# Side-chain recognition between a nanobody and a ribonuclease P protein

The target is the ribonuclease P protein component of *Candidatus* Atelocyanobacterium thalassa.

Target sequence: MGLPKNNRLRHYKAFKSVYKRGECYQSSQFIMHSLFDTNKNHQILPTQFGISISQKVSKKAIVRNYLKRQVKSVIRTFLPKIVSGYQVVIVVKKQPQVCQYNIFLREIKELLINAKIVYGY

Starting nanobody, numbered sequentially along the chain: QVQLVESGGGLVQPGGSLRLSCAASGSSIFLYRMGWYRQAPGEQRESVASMYHNGVTEYADSVKGRFTISRDNAKNTVALQMNSLKPEDTAVYYCHALLALTYIRAEYWGQGTQVTVSS

This is the structural model for those sequences.
């Protein structure tokens, strides 16, 4: 199950902008780049997420797609509490020996809290 | 369920200074965009200054360089320092709080405090 359309970071230029201008946060398995976009002045737009997984993590597309789906699933659990106005790219740093959803959930939650993107924690 | 109470308004001469304060209660303002709006008689309410939860500020062109918004999350307060005041700044000033989440937009207003700039 993918992210809602309004919460998808879709354009290559947007990914580049977040990498160039965003703040960087790290955990054991992820790098998160976040950019707060204030150039819309009177509108706070929905926060958009992009997920990046290089072939260095795994050459198998099946593995990369599985990891991407796991990260999207974690993001979906936090969506009701996500503060609007961000463009976020989450980079998977390595393939875990055992894919454990709870570890992804804990690490991504910590990243979102440290970046002040999630409410109620 | 956030309540906002402004203070610090009053009568001041042109060129003078005033400091407005907004005390918030009922919830922490930590992740809120806090702001000040003003409304003069016969005018629409306009944004004066705002500060996002992450410290980013925005100012109306008419007040840039003269007004400064600040917040104190520990005291749950927001302030507006107004320097070099002009008669055109005469208005009721309102504190504003906005929490914008994916599915929820919670918005709160204070009752307002009068600022009058007159000789």
């Amino acid at each position: 199950m993918g992210l809602p359309k309004n919460n998808r970071l879709r354009h290559y230029k947007a990914f580049k902008s977040v990498y160039k201008r965003g703040e960087c946060y790290q955990s054991s398995q992820f790098i998160m780049h976040s950019l707060f976009d204030t150039n819309k002045n009177h509108q706070i737009l929905p926060t958009q997420f992009g997920i990046s997984i290089s072939q260095k993590v795994s050459k198998k597309a099946i593995v990369r797609n599985y990891l991407k789906r796991q990260v999207k699933s974690v993001i979906r659990t936090f969506l009701p509490k996500i503060v609007s106005g961000y463009q976020v790219v989450i980079v998977v740093k390595k393939q875990p020996q055992v894919c454990q959803y709870n570890i992804f959930l804990r690490e991504i939650k910590e990243l979102l809290i440290n970046a002040k993107i999630v409410y109620g924690y | 369920q956030v309540q906002l109470v402004e203070s610090g308004g009053g009568l001041v001469q042109p060129g003078g200074s005033l400091r407005l304060s907004c005390a918030a209660s009922g919830s922490s303002i930590f992740l809120y965009r806090m702001g000040w709006y003003r409304q003069a008689p016969g005018e629409q309410r306009e944004s004066v200054a705002s500060m996002y939860h992450n410290g980013v500020t925005e100012y109306a062109d008419s007040v840039k360089g003269r007004f400064t918004i600040s917040r104190d999350n520990a005291k749950n307060t927001v302030a507006l320092q107004m320097n070099s005041l002009k008669p055109e700044d005469t208005a009721v000033y309102y504190c504003h709080a906005l929490l914008a989440l994916t599915y929820i937009r919670a918005e709160y207003w204070g009752q307002g405090t009068q600022v009058t700039v007159s000789s």

All structures and binding effects described here are computed, not measured.

## 1. T102→G

Replacing T102 in the binder's CDR3 with glycine is predicted to diminish binding greatly. Threonine hydrogen-bonds to the backbone of target L79 and pairs backbone to backbone with target I82, whereas the variant cannot be placed reliably. Losing the side chain and loosening the loop may both contribute. The starting nanobody remains the template.

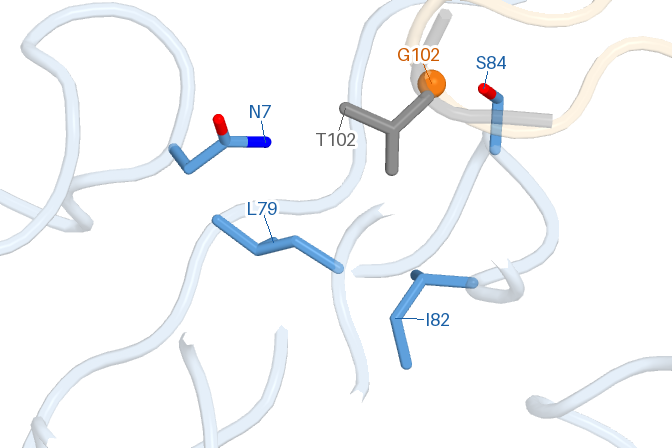
T102→G laid onto the earlier pose, with the old side chain gray, the new residue orange, and target N7, L79, I82 and S84 blue. Throughout, dashed lines are the polar contacts of just the one model drawn; a bond that most other predictions lack is treated as absent in the text.

## 2. E58→Q

With E58→Q in CDR2, predicted binding is stronger. Glutamate only grazes target T38, while glutamine lies against target H42 and hydrogen-bonds to it. A neutral amide, able to donate as well as accept, seems to suit this target loop better than a carboxylate. The variant becomes the template.

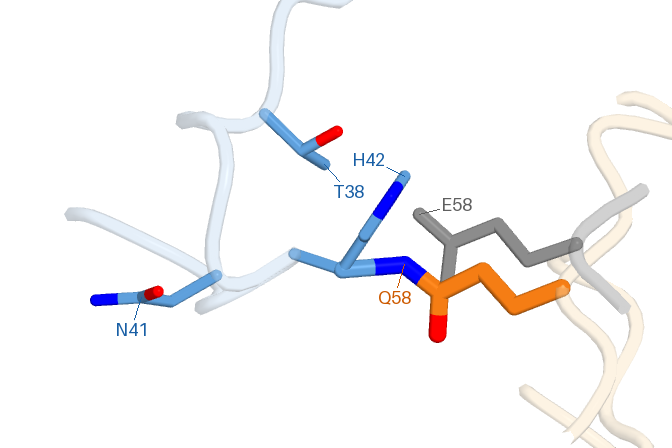
E58→Q with target T38, N41 and H42.

## 3. Y103→F

The CDR3 variant Y103→F scores below the template and is set aside. Both rings rest on L79 and P80 in a target helix, so the contacts do not explain the apparent value of the hydroxyl.

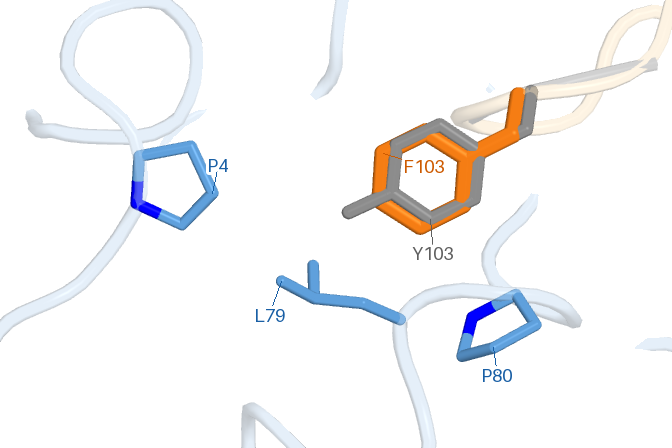
Y103→F with target P4, L79 and P80.

## 4. H53→L

In CDR2, H53→L is computed to be highly unfavorable. Histidine sits against target F36 and Y86, hydrogen-bonding to Y86 and to the backbone of target K116. With leucine, no dependable binding geometry emerges. A branched aliphatic group is probably a poor substitute for a flat, polar ring here, and histidine stays.

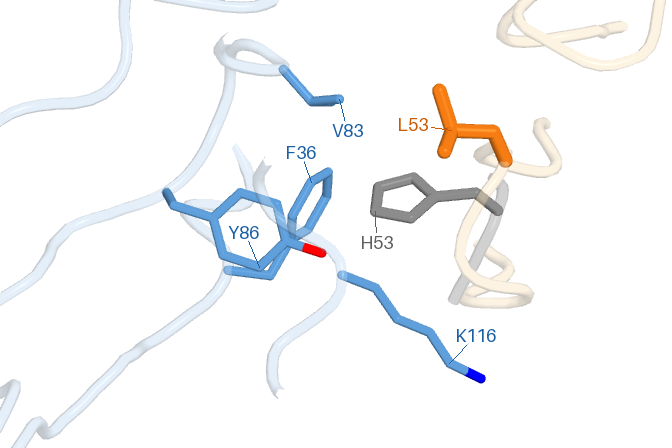
H53→L with target F36, V83, Y86 and K116.

## 5. L99→I

Predicted binding is essentially unchanged by L99→I in CDR3. Either isomer contacts target Y119, suggesting that this ring accepts a hydrophobic partner with either branching pattern. The template keeps leucine.

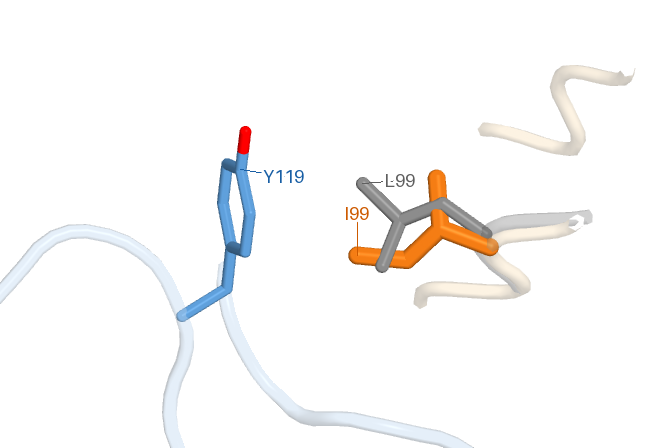
L99→I beside target Y119.

## 6. Y52→R

The CDR2 replacement Y52→R scores far below the template and is dropped. Tyrosine spans target F36, T38 and I44, but arginine retains only F36. A flexible, charged chain appears unable to cover this largely nonpolar patch as the ring does.

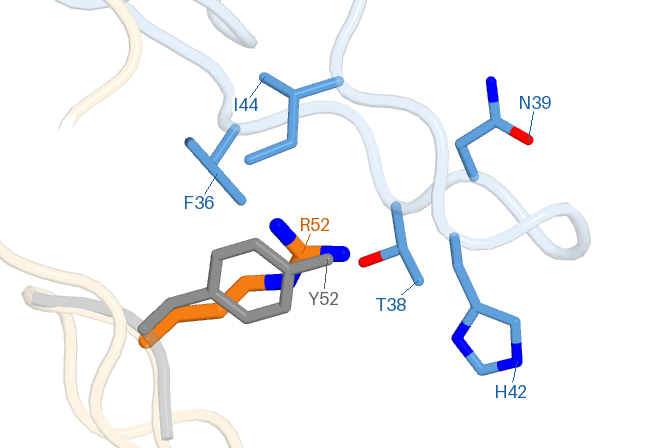
Y52→R with target F36, T38, H42 and I44.

## 7. Y103→R

Predicted binding is much weaker with Y103→R. Arginine keeps target P80 but loses L79, and an added hydrogen bond from binder T102 to the backbone of target I82 does not compensate. These nonpolar helix residues probably prefer a ring to a charge, and tyrosine is retained.

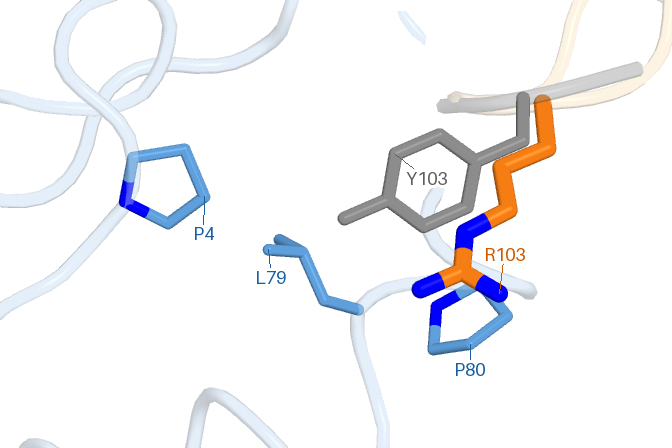
Y103→R with target P4, L79 and P80.

## 8. T102→W

T102→W is computed to be strongly unfavorable. Threonine's hydrogen bonds to the target backbone at L79 and I82 give way to an uncertain placement of the binder. Since glycine also fares badly, the site seems to need a small hydrogen-bonding side chain. Threonine stays.

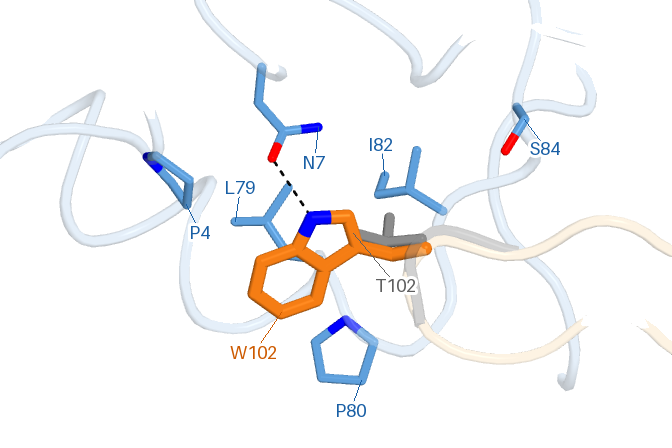
T102→W with target L79, P80, I82 and S84.

## 9. N54→R

The CDR2 replacement N54→R is predicted to boost binding. Asparagine touches only target F36. Arginine keeps that contact, reaches target Y86 and K116, forms a salt bridge with target E23 and hydrogen-bonds to the backbone of target A115. These gains apparently outweigh the nearby positive charge of K116. The variant, which also carries Q58, becomes the template.

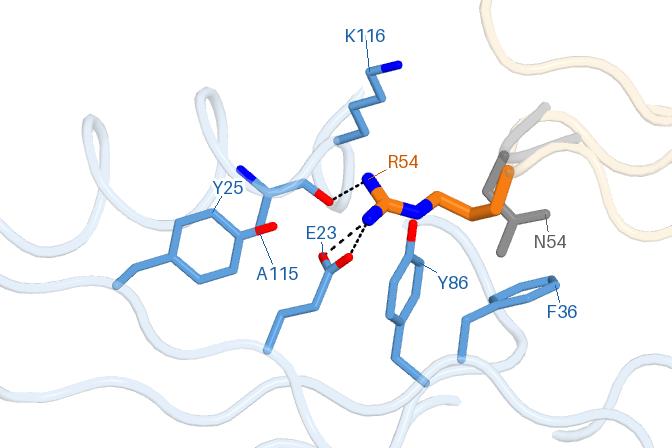
N54→R with target E23, F36, Y86, A115 and K116.

## 10. Y32→L

Y32→L in CDR1 scores above the template and is carried forward. Neither residue touches the target consistently, so the effect is presumably indirect. Binder R33 now meets target I44, and binder R54 no longer lies close to the like charge of target K116. Meanwhile, binder H53 gives up its hydrogen bonds to target Y86 and the K116 backbone, suggesting that the fit of its ring matters more than those bonds.

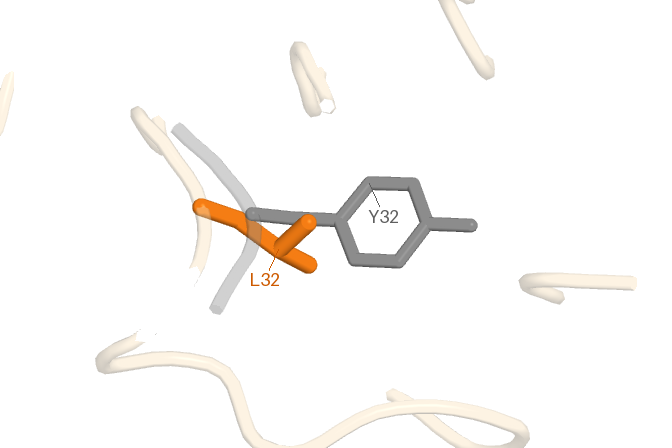
Y32→L, with no target residue near enough to be drawn.

## 11. R54→N

The reversion R54→N is predicted to diminish binding sharply. Asparagine keeps target F36 but forfeits the E23 salt bridge and the hydrogen bonds to Y86 and the A115 backbone. Binder R33 also leaves target I44. New contacts from binder S27, H53 and T102 do not make up the difference, which supports a major role for arginine's polar interactions. R54 is kept.

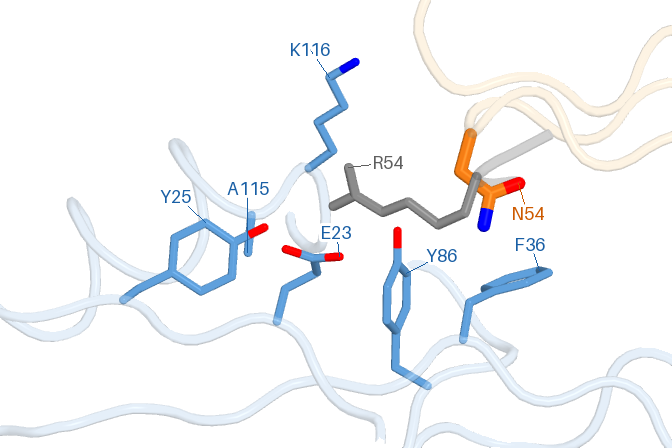
R54→N with target E23, F36, Y86 and A115.

## 12. L99→Q

With L99→Q, predicted binding is far weaker. Leucine lies against target Y119, which glutamine hardly brushes, although binder H53 and T102 gain contacts elsewhere. Given that isoleucine is tolerated, the likely requirement is nonpolar surface against the ring. The template is unchanged.

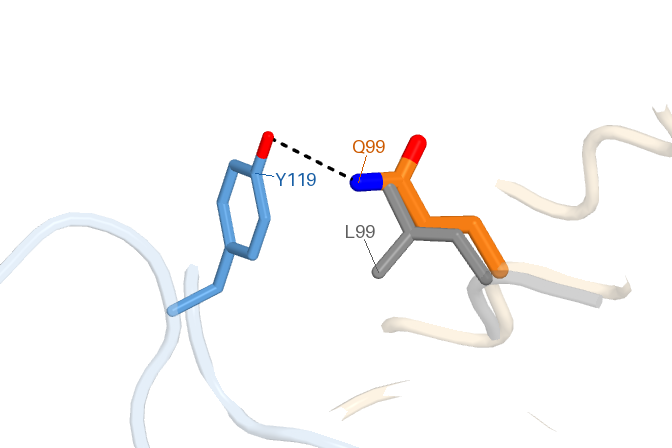
L99→Q beside target Y119.

## 13. L31→V

The CDR1 replacement L31→V is computed to be unfavorable. Leucine contacts target K116 and Y119, while valine, probably too short, holds neither. Nearby contacts rearrange: binder F30 moves from target K116 to V83 and Y119, and binder S28 hydrogen-bonds to Y119. Binder R33 and Y52 also lose interactions. Leucine is retained.

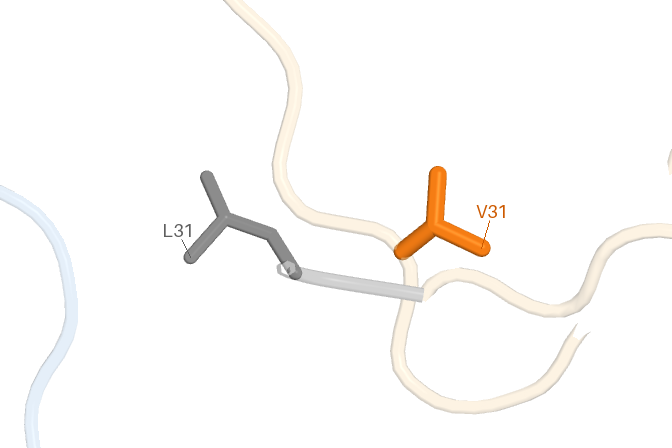
L31→V with the old binder laid onto the new pose and no target residue near enough to be drawn.

## 14. Y103→L

Y103→L scores far below the template and is discarded. Like arginine, leucine keeps target P80 but loses L79, and binder L101 loses its contacts with target I82 and S84. Hydrophobicity alone seems insufficient: of the residues tried here, only the aromatic ones span both helix residues.

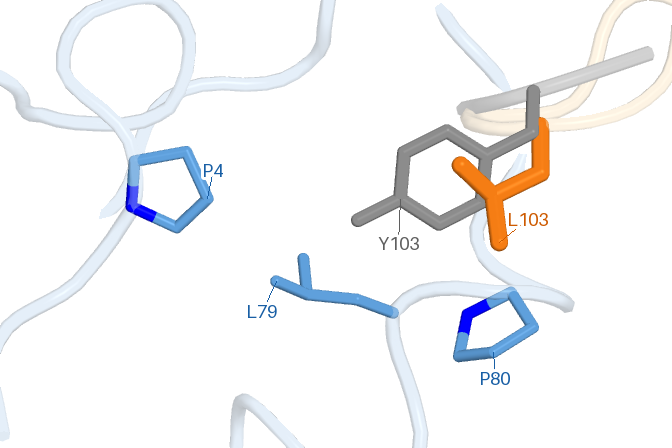
Y103→L with target P4, L79 and P80.

## 15. Y52→I

Y52→I is predicted to diminish binding. Isoleucine contacts target F36 and H42, but lacks tyrosine's reach to T38 and I44 and the hydrogen bond it makes in this template to the H42 backbone. Binder A100 picks up target I44, while binder R54 loses F36. A smaller hydrophobic group appears to do only part of the ring's work, and tyrosine stays.

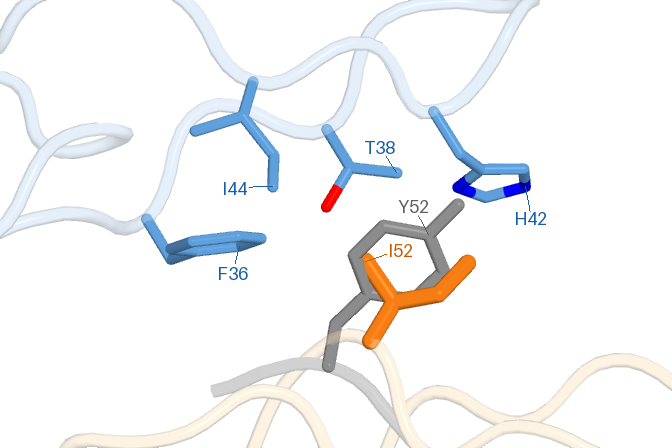
Y52→I with target F36, T38, H42 and I44.

## 16. R54→W

R54→W is computed to be very unfavorable and is not adopted. Tryptophan lies against target F36, Y86 and K116 and preserves a hydrogen bond to Y86, but loses the E23 salt bridge and the bond to the A115 backbone. Asparagine lacks these too, which suggests that charge and hydrogen-bonding reach count for more than bulk.

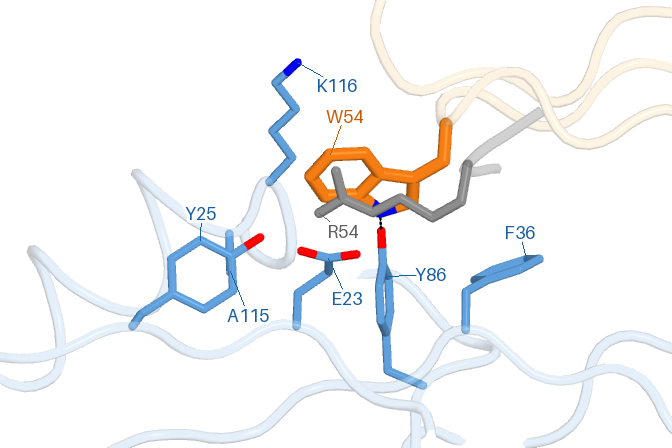
R54→W with target E23, F36, Y86, A115 and K116.

## What the target asks of a binder

The best design is Y32→L/N54→R/E58→Q. Its predicted binding is far stronger than that of the starting nanobody, and its interface is modelled with confidence.

Final sequence: QVQLVESGGGLVQPGGSLRLSCAASGSSIFLLRMGWYRQAPGEQRESVASMYHRGVTQYADSVKGRFTISRDNAKNTVALQMNSLKPEDTAVYYCHALLALTYIRAEYWGQGTQVTVSS

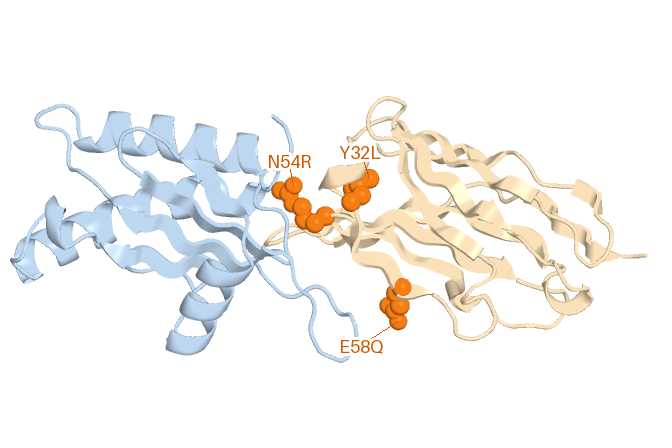
The final complex, with the target pale blue, the binder pale orange and the side chains of Y32→L/N54→R/E58→Q as orange spheres.

In the binder's CDR2, the predictions favor rings around target F36: tyrosine at 52, which also covers T38 and I44, and histidine at 53, against Y86. They favor a long, positive side chain at 54 to reach target E23 and the A115 backbone, and a neutral amide at 58 beside target H42.

In CDR3, binder residues 100 to 102 hydrogen-bond along the target at S84, I82 and L79, with threonine preferred at 102. Position 99 calls for leucine or isoleucine against target Y119, and position 103 for tyrosine across target L79 and P80. In CDR1, leucine is favored at 31, where it reaches target K116 and Y119, and at 32, where it seems to act indirectly.

The predictions argue against replacing the rings at 52, 53 or 103, shortening 31, making 99 polar, placing glycine or tryptophan at 102, and giving up the salt bridge at 54.